The target is a TNase-like domain-containing protein from Brevibacillus.

Target sequence: MIFLSDHMKETADIMAGYITGRLFVENGTVGIQRSNGQELYLGEGDHIEVRNGDEYQPVTTWDALTAKTVEGWPLYAGLYARVKQMEKETLTVVEVSDSVTKLIYGIYFSRELAEQAVAKSDKNWWSGEPVYKELKGVSCEI

Starting nanobody (VHH), numbered sequentially along the chain: QVQLVESGGGLVQVGGSLRLSCVVSGSTISIPFIGWYRQAPGKRREMVADIDSQGFAYYAGSVKGRFTISRDNAKKTSYLQMNNVKPEDTGVYYCRLFGPERYWGQGTQVTVSS

Predicted starting complex, target first:
């Protein structure tokens, strides 16, 4: 069996579409420090593997946060990691408000649902017209 | 508490060599991950090299082939061998551990002169 150098192994991982670097587990967060020093934070939806010898081991962010050495240090911190960040789920919601009072009537998962709710609303609630504002949800770590 | 002390900095001529040391103390930690960083005046601190407990080392592209990181487990020490130094290698060099917090040393100055 021919063993690749650490540089060749990392190059292969990068060519396979992984982000590579050092896993860190600090102050209740999990992240990867890339070779240029840039730090990326990782969440539960991200695919994380650490290298132990010549083998890759999948690690959840929960495992990274909770697994400790006998000395109480994060077990996987400092290991070479390769990750693929999954597309973060973002919630896109529609906020409905009154054009005059600016009061929020409701927040809905789609424009269609918002329009249905307005159609069923008490017309006396409105001082102006319904204003529909799409709120592209901030990335949430579920 | 864990402490890190860098040493070995100083003046070095362009093309010369210098060896930095980082001693880890105040802990019973088995050979932790150790990284070296540097900061030039007016610039951000940048990663230079690191080495894990299994001996896998990273190097920044700017130092690949010139610098070598190593560790001596018995002495709880990491070494950074700097060869063929360039003016852009001038800066304060820090070591760091990845632990439950970020642990930094105080730094050692390296100055590369012609």
């Amino acid at each position: 069996m021919i063993f690749l150098s650490d540089h060749m192994k990392e190059t292969a991982d990068i060519m396979a579409g992984y982000i590579t670097g050092r896993l860190f587990v600090e102050n209740g967060t999990v992240g990867i420090q890339r070779s240029n020093g840039q730090e990326l934070y990782l969440g539960e939806g991200d695919h994380i593997e650490v290298r132990n010898g010549d083998e890759y081991q999948p690690v959840t962010t929960w495992d990274a946060l909770t697994a400790k050495t006998v000395e109480g240090w994060p077990l996987y911190a400092g290991l070479y990691a390769r990750v693929k960040q999954m597309e973060k789920e973002t919630l896109t919601v529609v906020e409905v408000s009154d054009s005059v009072t600016k009061l929020i009537y409701g927040i809905y998962f789609s424009r269609e649902l918002a329009e249905q709710a307005v159609a069923k609303s008490d017309k006396n609630w409105w001082s102006g017209e319904p204003v529909y504002k799409e709120l592209k949800g901030v990335s949430c770590e579920i | 508490q864990v402490q890190l002390v860098e040493s070995g900095g100083g003046l070095v001529q362009v093309g010369g060599s210098l060896r930095l040391s980082c001693v880890v103390s105040g802990s019973t930690i088995s050979i932790p991950f150790i990284g070296w960083y540097r900061q030039a005046p007016g610039k951000r601190r940048e990663m230079v090299a690191d080495i894990d407990s299994q001996g896998f080392a990273y190097y920044a592209g700017s130092v690949k082939g010139r610098f070598t990181i190593s560790r001596d487990n018995a002495k709880k020490t990491s070494y950074l061998q700097m060869n063929n130094v360039k003016p852009e290698d001038t800066g304060v060099y820090y070591c760091r551990l990845f632990g439950p917090e970020r642990y930094w040393g105080q730094g050692t100055q390296v100055t590369v002169s012609s």

All structures and effects on binding are computed predictions, not measurements.

## Variant 1

The Thr28Ile/Pro32Asn/Tyr58Asn mutant looks like an improvement in predicted binding. In CDR1, Ile28 rests against target Trp73, which Thr28 did not reach. Unlike proline, Asn32 can donate hydrogen bonds, and it engages the backbone of target Leu75 and Ala77. In CDR2, Asn58 keeps the tyrosine's contact with target Ser35 but loses Glu10, Gly21 and Arg22. The CDR1 gains plausibly outweigh that loss, although no mutation is tested alone. This variant becomes the current lead.

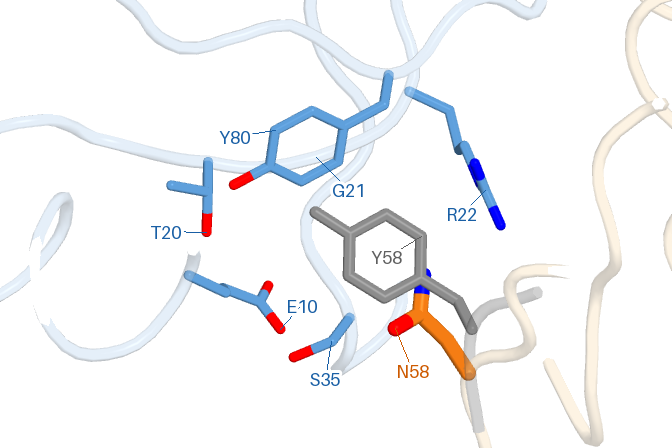
Tyr58Asn near target Glu10, Arg22 and Ser35, with the old side chain gray, the new one orange and target residues blue. Throughout, dashed lines are the polar contacts of just the one model drawn; a bond that most other predictions lack is treated as absent in the text.

## Variant 2

Against the target, Arg96Leu/Arg102Gln/Tyr103Phe makes for a much worse predicted binder. In the current lead, both CDR3 arginines form salt bridges with target Glu26 and Glu39, and Tyr103 lies against target Trp73. The variant cannot be placed reliably, probably because neutral side chains no longer complement the acidic patch.

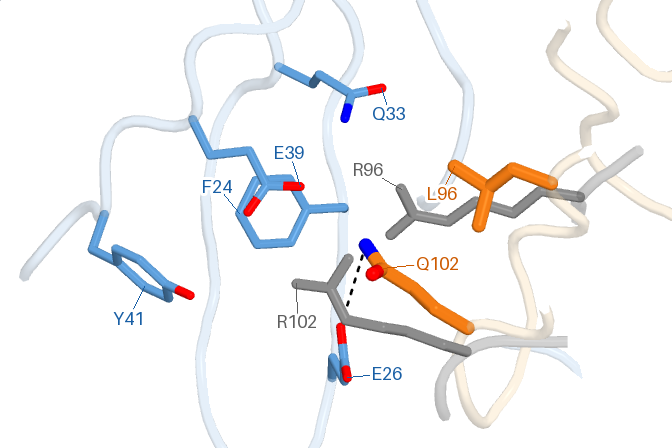
Arg96Leu and Arg102Gln near target Glu26, Gln33 and Glu39.

## Variant 3

With Arg96Asn/Phe98His/Arg102Asn, predicted binding deteriorates sharply, and again no dependable binding mode emerges. The same CDR3 charges are removed, while polar histidine replaces a phenyl ring nestled among target residues including Arg22, Phe24 and Gly78. The shared loss of the arginines suggests a common cause with variant 2.

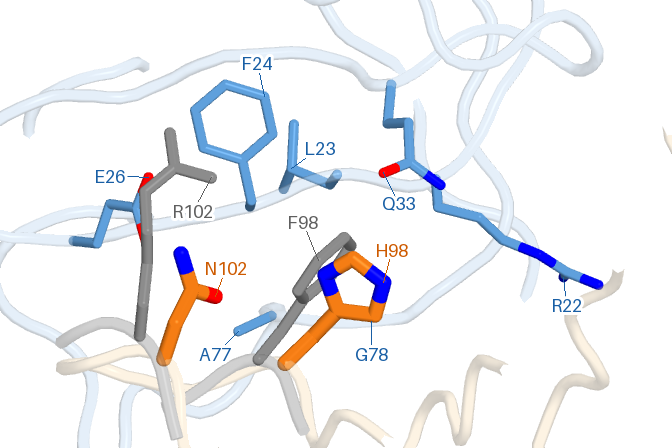
Phe98His and Arg102Asn, laid onto the earlier pose, near target Arg22, Phe24 and Glu26.

## Variant 4

Phe33Gly is predicted to strengthen the interaction with the target. The CDR1 ring lay against target Arg22 and Gly78, whereas glycine only grazes Ala77 and Gly78. Elsewhere, binder Asn58 reaches target Tyr80, and binder Phe98 exchanges contacts with target Leu23 and Gln33 for a backbone hydrogen bond to Val25. Removing bulk may let the neighbouring loops settle more favorably. This variant becomes the current lead.

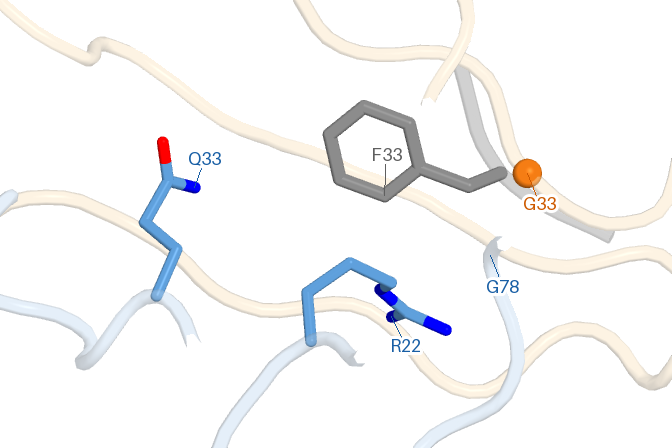
Phe33Gly near target Arg22, Gln33 and Gly78.

## Variant 5

The Asp50His variant is expected to associate far less readily than the current lead. Asp50, in CDR2, forms a salt bridge with target Arg22 and a hydrogen bond with target Gln33. Histidine lacks the negative charge, which may explain why the nanobody docks differently, with His50 against target Gly106 and Ile107.

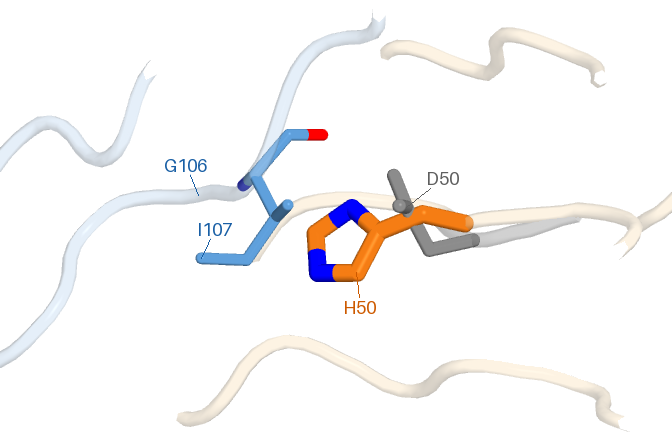
Asp50His near target Gly106 and Ile107, with the old binder laid onto the new pose.

## Variant 6

The Leu97Tyr variant's modelled grip is about the same as before. This CDR3 leucine only brushes target Trp73, and tyrosine makes fuller contact. However, the salt bridge from binder Arg96 to target Glu39 and the backbone bond from binder Phe98 to target Val25 disappear, perhaps cancelling the gain. The mutation is not retained.

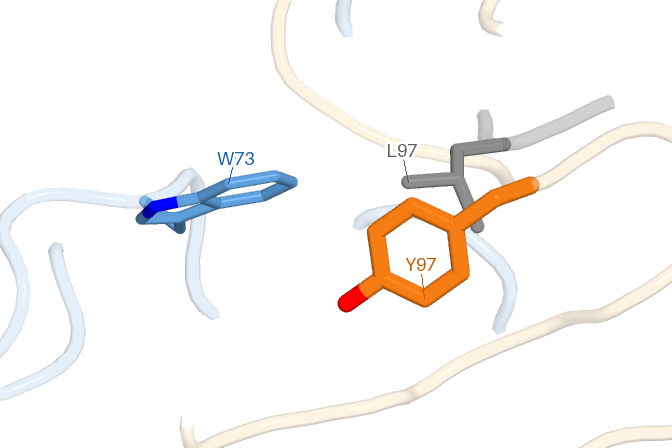
Leu97Tyr beside target Trp73.

## Variant 7

The Asp50Tyr mutant looks like a large step backward in predicted binding. As with histidine, the links to target Arg22 and Gln33 vanish and the pose changes, bringing the ring against target Gly106 and Ile107. Both single mutations suggest that the small, acidic Asp50 anchors the original orientation.

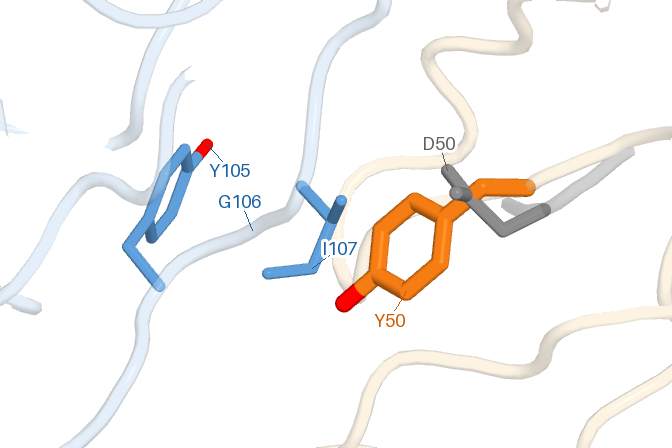
Asp50Tyr near target Tyr105, Gly106 and Ile107, with the old binder laid onto the new pose.

## Variant 8

Ile29Ser/Ser53Arg/Ala57Ile makes for a better predicted binder. In CDR1, Ile29 merely leaned on target Glu71, whereas Ser29 hydrogen-bonds to it through both backbone and hydroxyl. In CDR2, position 53 still makes no consistent contact, and position 57 remains marginal to target Arg22. Serine is the likeliest contributor, though it is not isolated. The same Glu39 and Val25 links are lost as in variant 6, but this variant becomes the current lead.

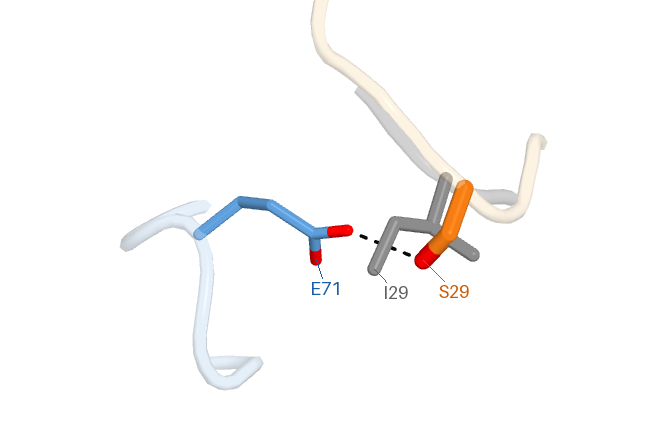
Ile29Ser beside target Glu71.

## Variant 9

With Gly99Lys, computed binding deteriorates. The CDR3 glycine sits at the fringe of target Val25, Glu26, Trp73 and Pro74. Lysine gains contact with Trp73, but binder Arg96 loses its bonds to target Glu26 and Gln33, and binder Ser29 its backbone bond to target Glu71. A side chain here may push the loops out of place.

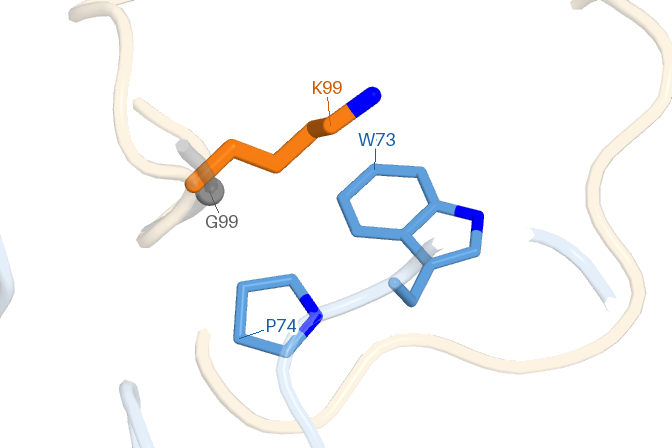
Gly99Lys near target Trp73 and Pro74.

## Variant 10

Ser29His/Tyr59Ser/Gly99Ile is predicted to weaken the interaction. His29 keeps only the backbone hydrogen bond to target Glu71, while CDR2 position 59 remains peripheral. Ile99 meets target Trp73 and Pro74, but neighbouring binder Pro100 loses Trp73 and its backbone bond to target Asn27. Binder Arg96 trades target Gln33 for Glu39. Crowding at position 99 would fit both this result and variant 9.

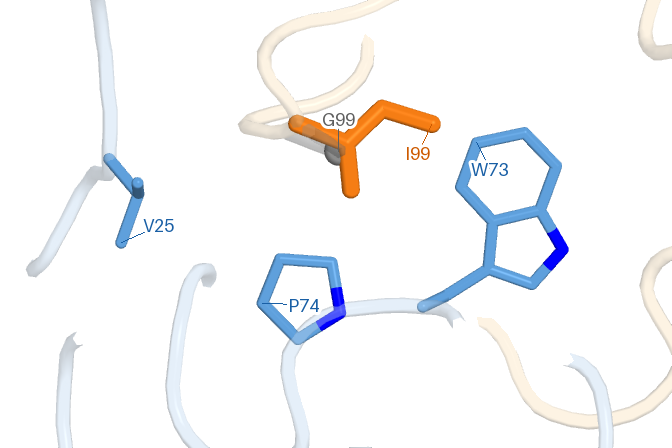
Gly99Ile near target Val25, Trp73 and Pro74.

## Variant 11

The Phe56Val/Leu97Gln/Pro100Met variant is expected to associate much less readily than the current lead. In CDR2, Val56 preserves the backbone bond to target Arg22 but loses the ring's contacts with Arg51, Gly53 and Tyr80. In CDR3, Gln97 and Met100 still touch target Trp73, but binder Tyr103 no longer does, and proline's links to target Asn27 and Pro74 are gone. Reduced packing and a more flexible loop may both contribute.

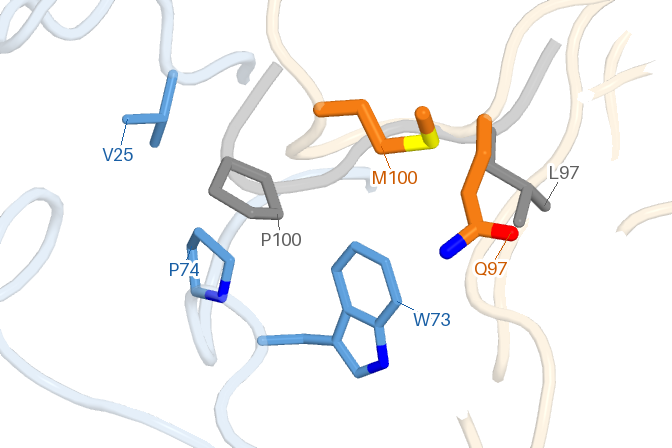
Pro100Met and Leu97Gln near target Val25, Trp73 and Pro74.

## Variant 12

The Asp50Glu/Asp52Ile/Asn58Leu variant's modelled grip is far looser than before, with no trustworthy docking arrangement. In the current lead's CDR2, both aspartates pair with target Arg22, Asp52 also bonds to the backbone of target Tyr80, and Asn58 rests against Tyr80. Isoleucine removes a charge and glutamate lengthens the other acidic side chain, probably disrupting this network.

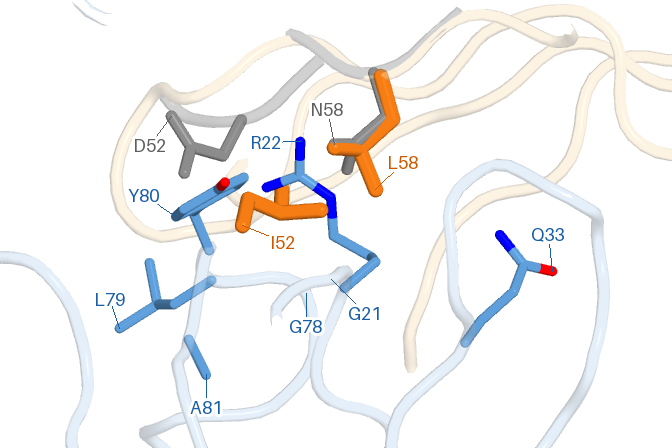
Asp52Ile and Asn58Leu, laid onto the earlier pose, near target Arg22 and Tyr80.

## Variant 13

The Asn32Met/Asp50Arg/Pro100Asp mutant looks like a major setback for predicted binding, and its placement is uncertain. Arginine would put a positive charge beside target Arg22. Methionine cannot reproduce the polar contacts of Asn32, and aspartate replaces the proline lying against target Trp73 and Pro74. Any of these could be responsible.

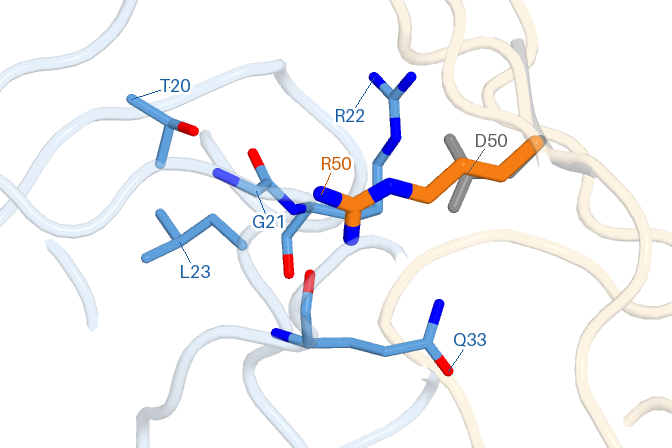
Asp50Arg, laid onto the earlier pose, near target Arg22 and Gln33.

## Variant 14

Gly33Ile/Phe56Ile/Phe98Trp makes for a much worse predicted binder. Ile33 refills the space by target Arg22 and Gly78, Trp98 extends to target Leu23 and Gln33, and Ile56 loses target Gly53. Meanwhile, binder Asp50 and Asp52 lose their hydrogen bonds to target Gln33 and Tyr80, respectively. Added bulk around Arg22 may displace polar contacts, consistent with variant 4.

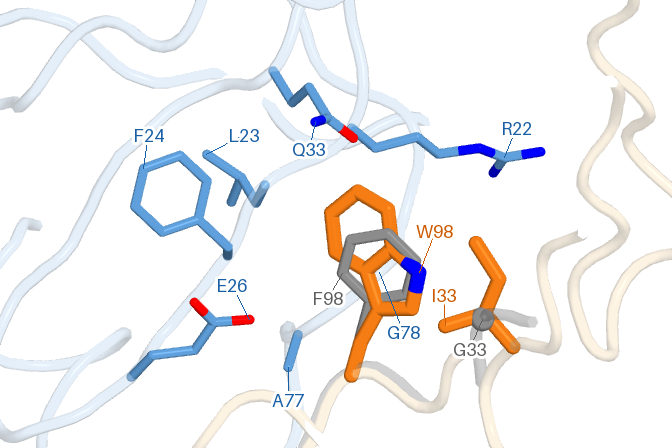
Phe98Trp and Gly33Ile near target Arg22, Phe24, Gln33 and Gly78.

## Variant 15

With Ser27Pro/Ser29Met/Arg102Leu, computed binding deteriorates markedly. In CDR1, Pro27 loses a faint contact with target Glu71, and Met29 touches Glu71 without hydrogen bonding. In CDR3, Leu102 still meets target Glu26 but cannot form salt bridges with it or Glu39. Binder Arg96 regains Glu39, which apparently does not compensate for placing nonpolar groups against acidic ones.

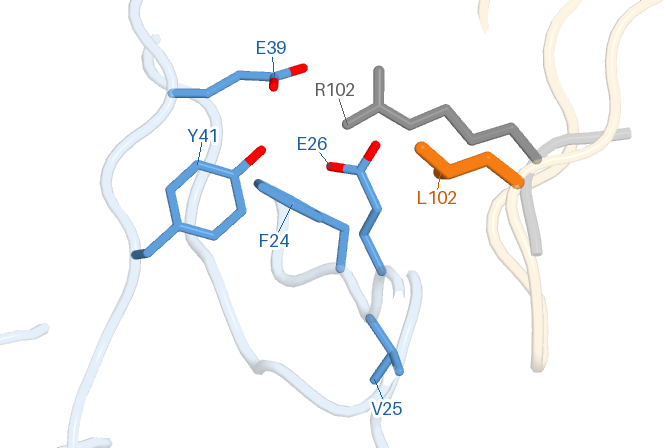
Arg102Leu near target Glu26 and Glu39.

## Variant 16

Ile51Asp/Asn58His/Tyr59Thr is predicted to weaken the interaction. Within CDR2, position 51 stays marginal to target Arg22, His58 adds target Ser35 to its Tyr80 contact, and Thr59 loses a slight contact with Ser35. These local changes do not explain the decline. Farther away, CDR3 gains bonds while CDR1 loses contacts, including the backbone bond from Ser29 to target Glu71.

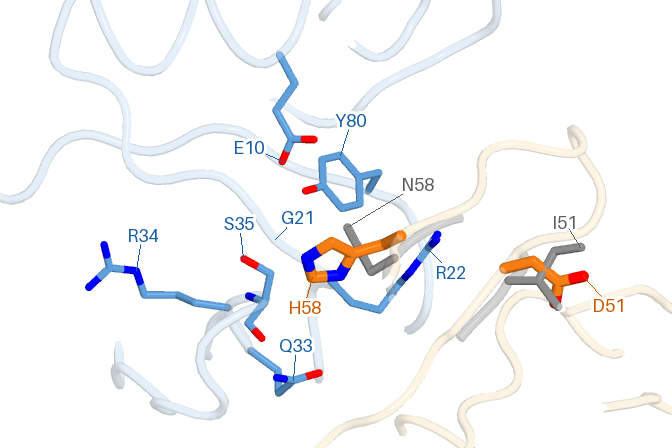
Asn58His and Ile51Asp near target Arg22, Ser35 and Tyr80.

## Final design

Variant 8 is the best design overall, carrying Thr28Ile/Ile29Ser/Pro32Asn/Phe33Gly/Ser53Arg/Ala57Ile/Tyr58Asn. Its predicted binding is far better than that of the starting nanobody, and its interface is modelled with confidence.

Final sequence: QVQLVESGGGLVQVGGSLRLSCVVSGSISSINGIGWYRQAPGKRREMVADIDRQGFINYAGSVKGRFTISRDNAKKTSYLQMNNVKPEDTGVYYCRLFGPERYWGQGTQVTVSS

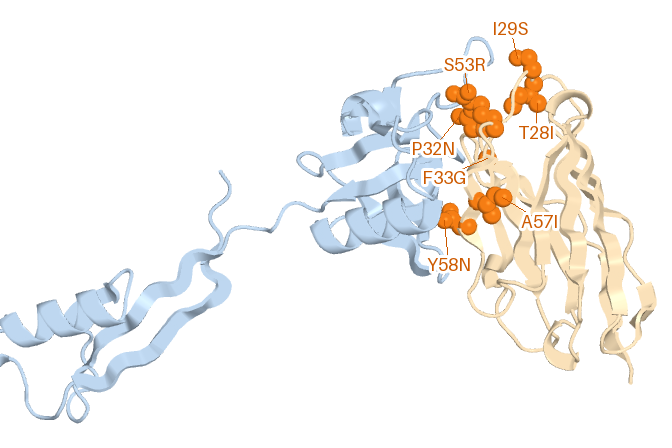
The final complex, with the target pale blue, the binder pale orange and side chains that differ from the start shown as orange spheres.

## What the predictions favor

The predictions favor matching charges at two sites: binder Asp50 and Asp52 against target Arg22, and binder Arg96 and Arg102 against the acidic patch of target Glu26 and Glu39. The evidence is most direct for Asp50, since the others are changed only in combinations.

Target Trp73 suits hydrophobic neighbours, here binder Val2, Ile28, Leu97, Pro100 and Tyr103. Phenylalanine is favored at binder position 56, against target Arg51 and Tyr80, and at 98, against target Arg22 and Phe24. Small polar side chains appear to suit binder positions 29 and 32, which hydrogen-bond to target Glu71 and to the backbone of Leu75 and Ala77, respectively.

The predictions argue against replacing Asp50, neutralizing the CDR3 arginines, or adding bulk at binder Gly33 and Gly99, where extra contact tends to come at the expense of hydrogen bonds elsewhere.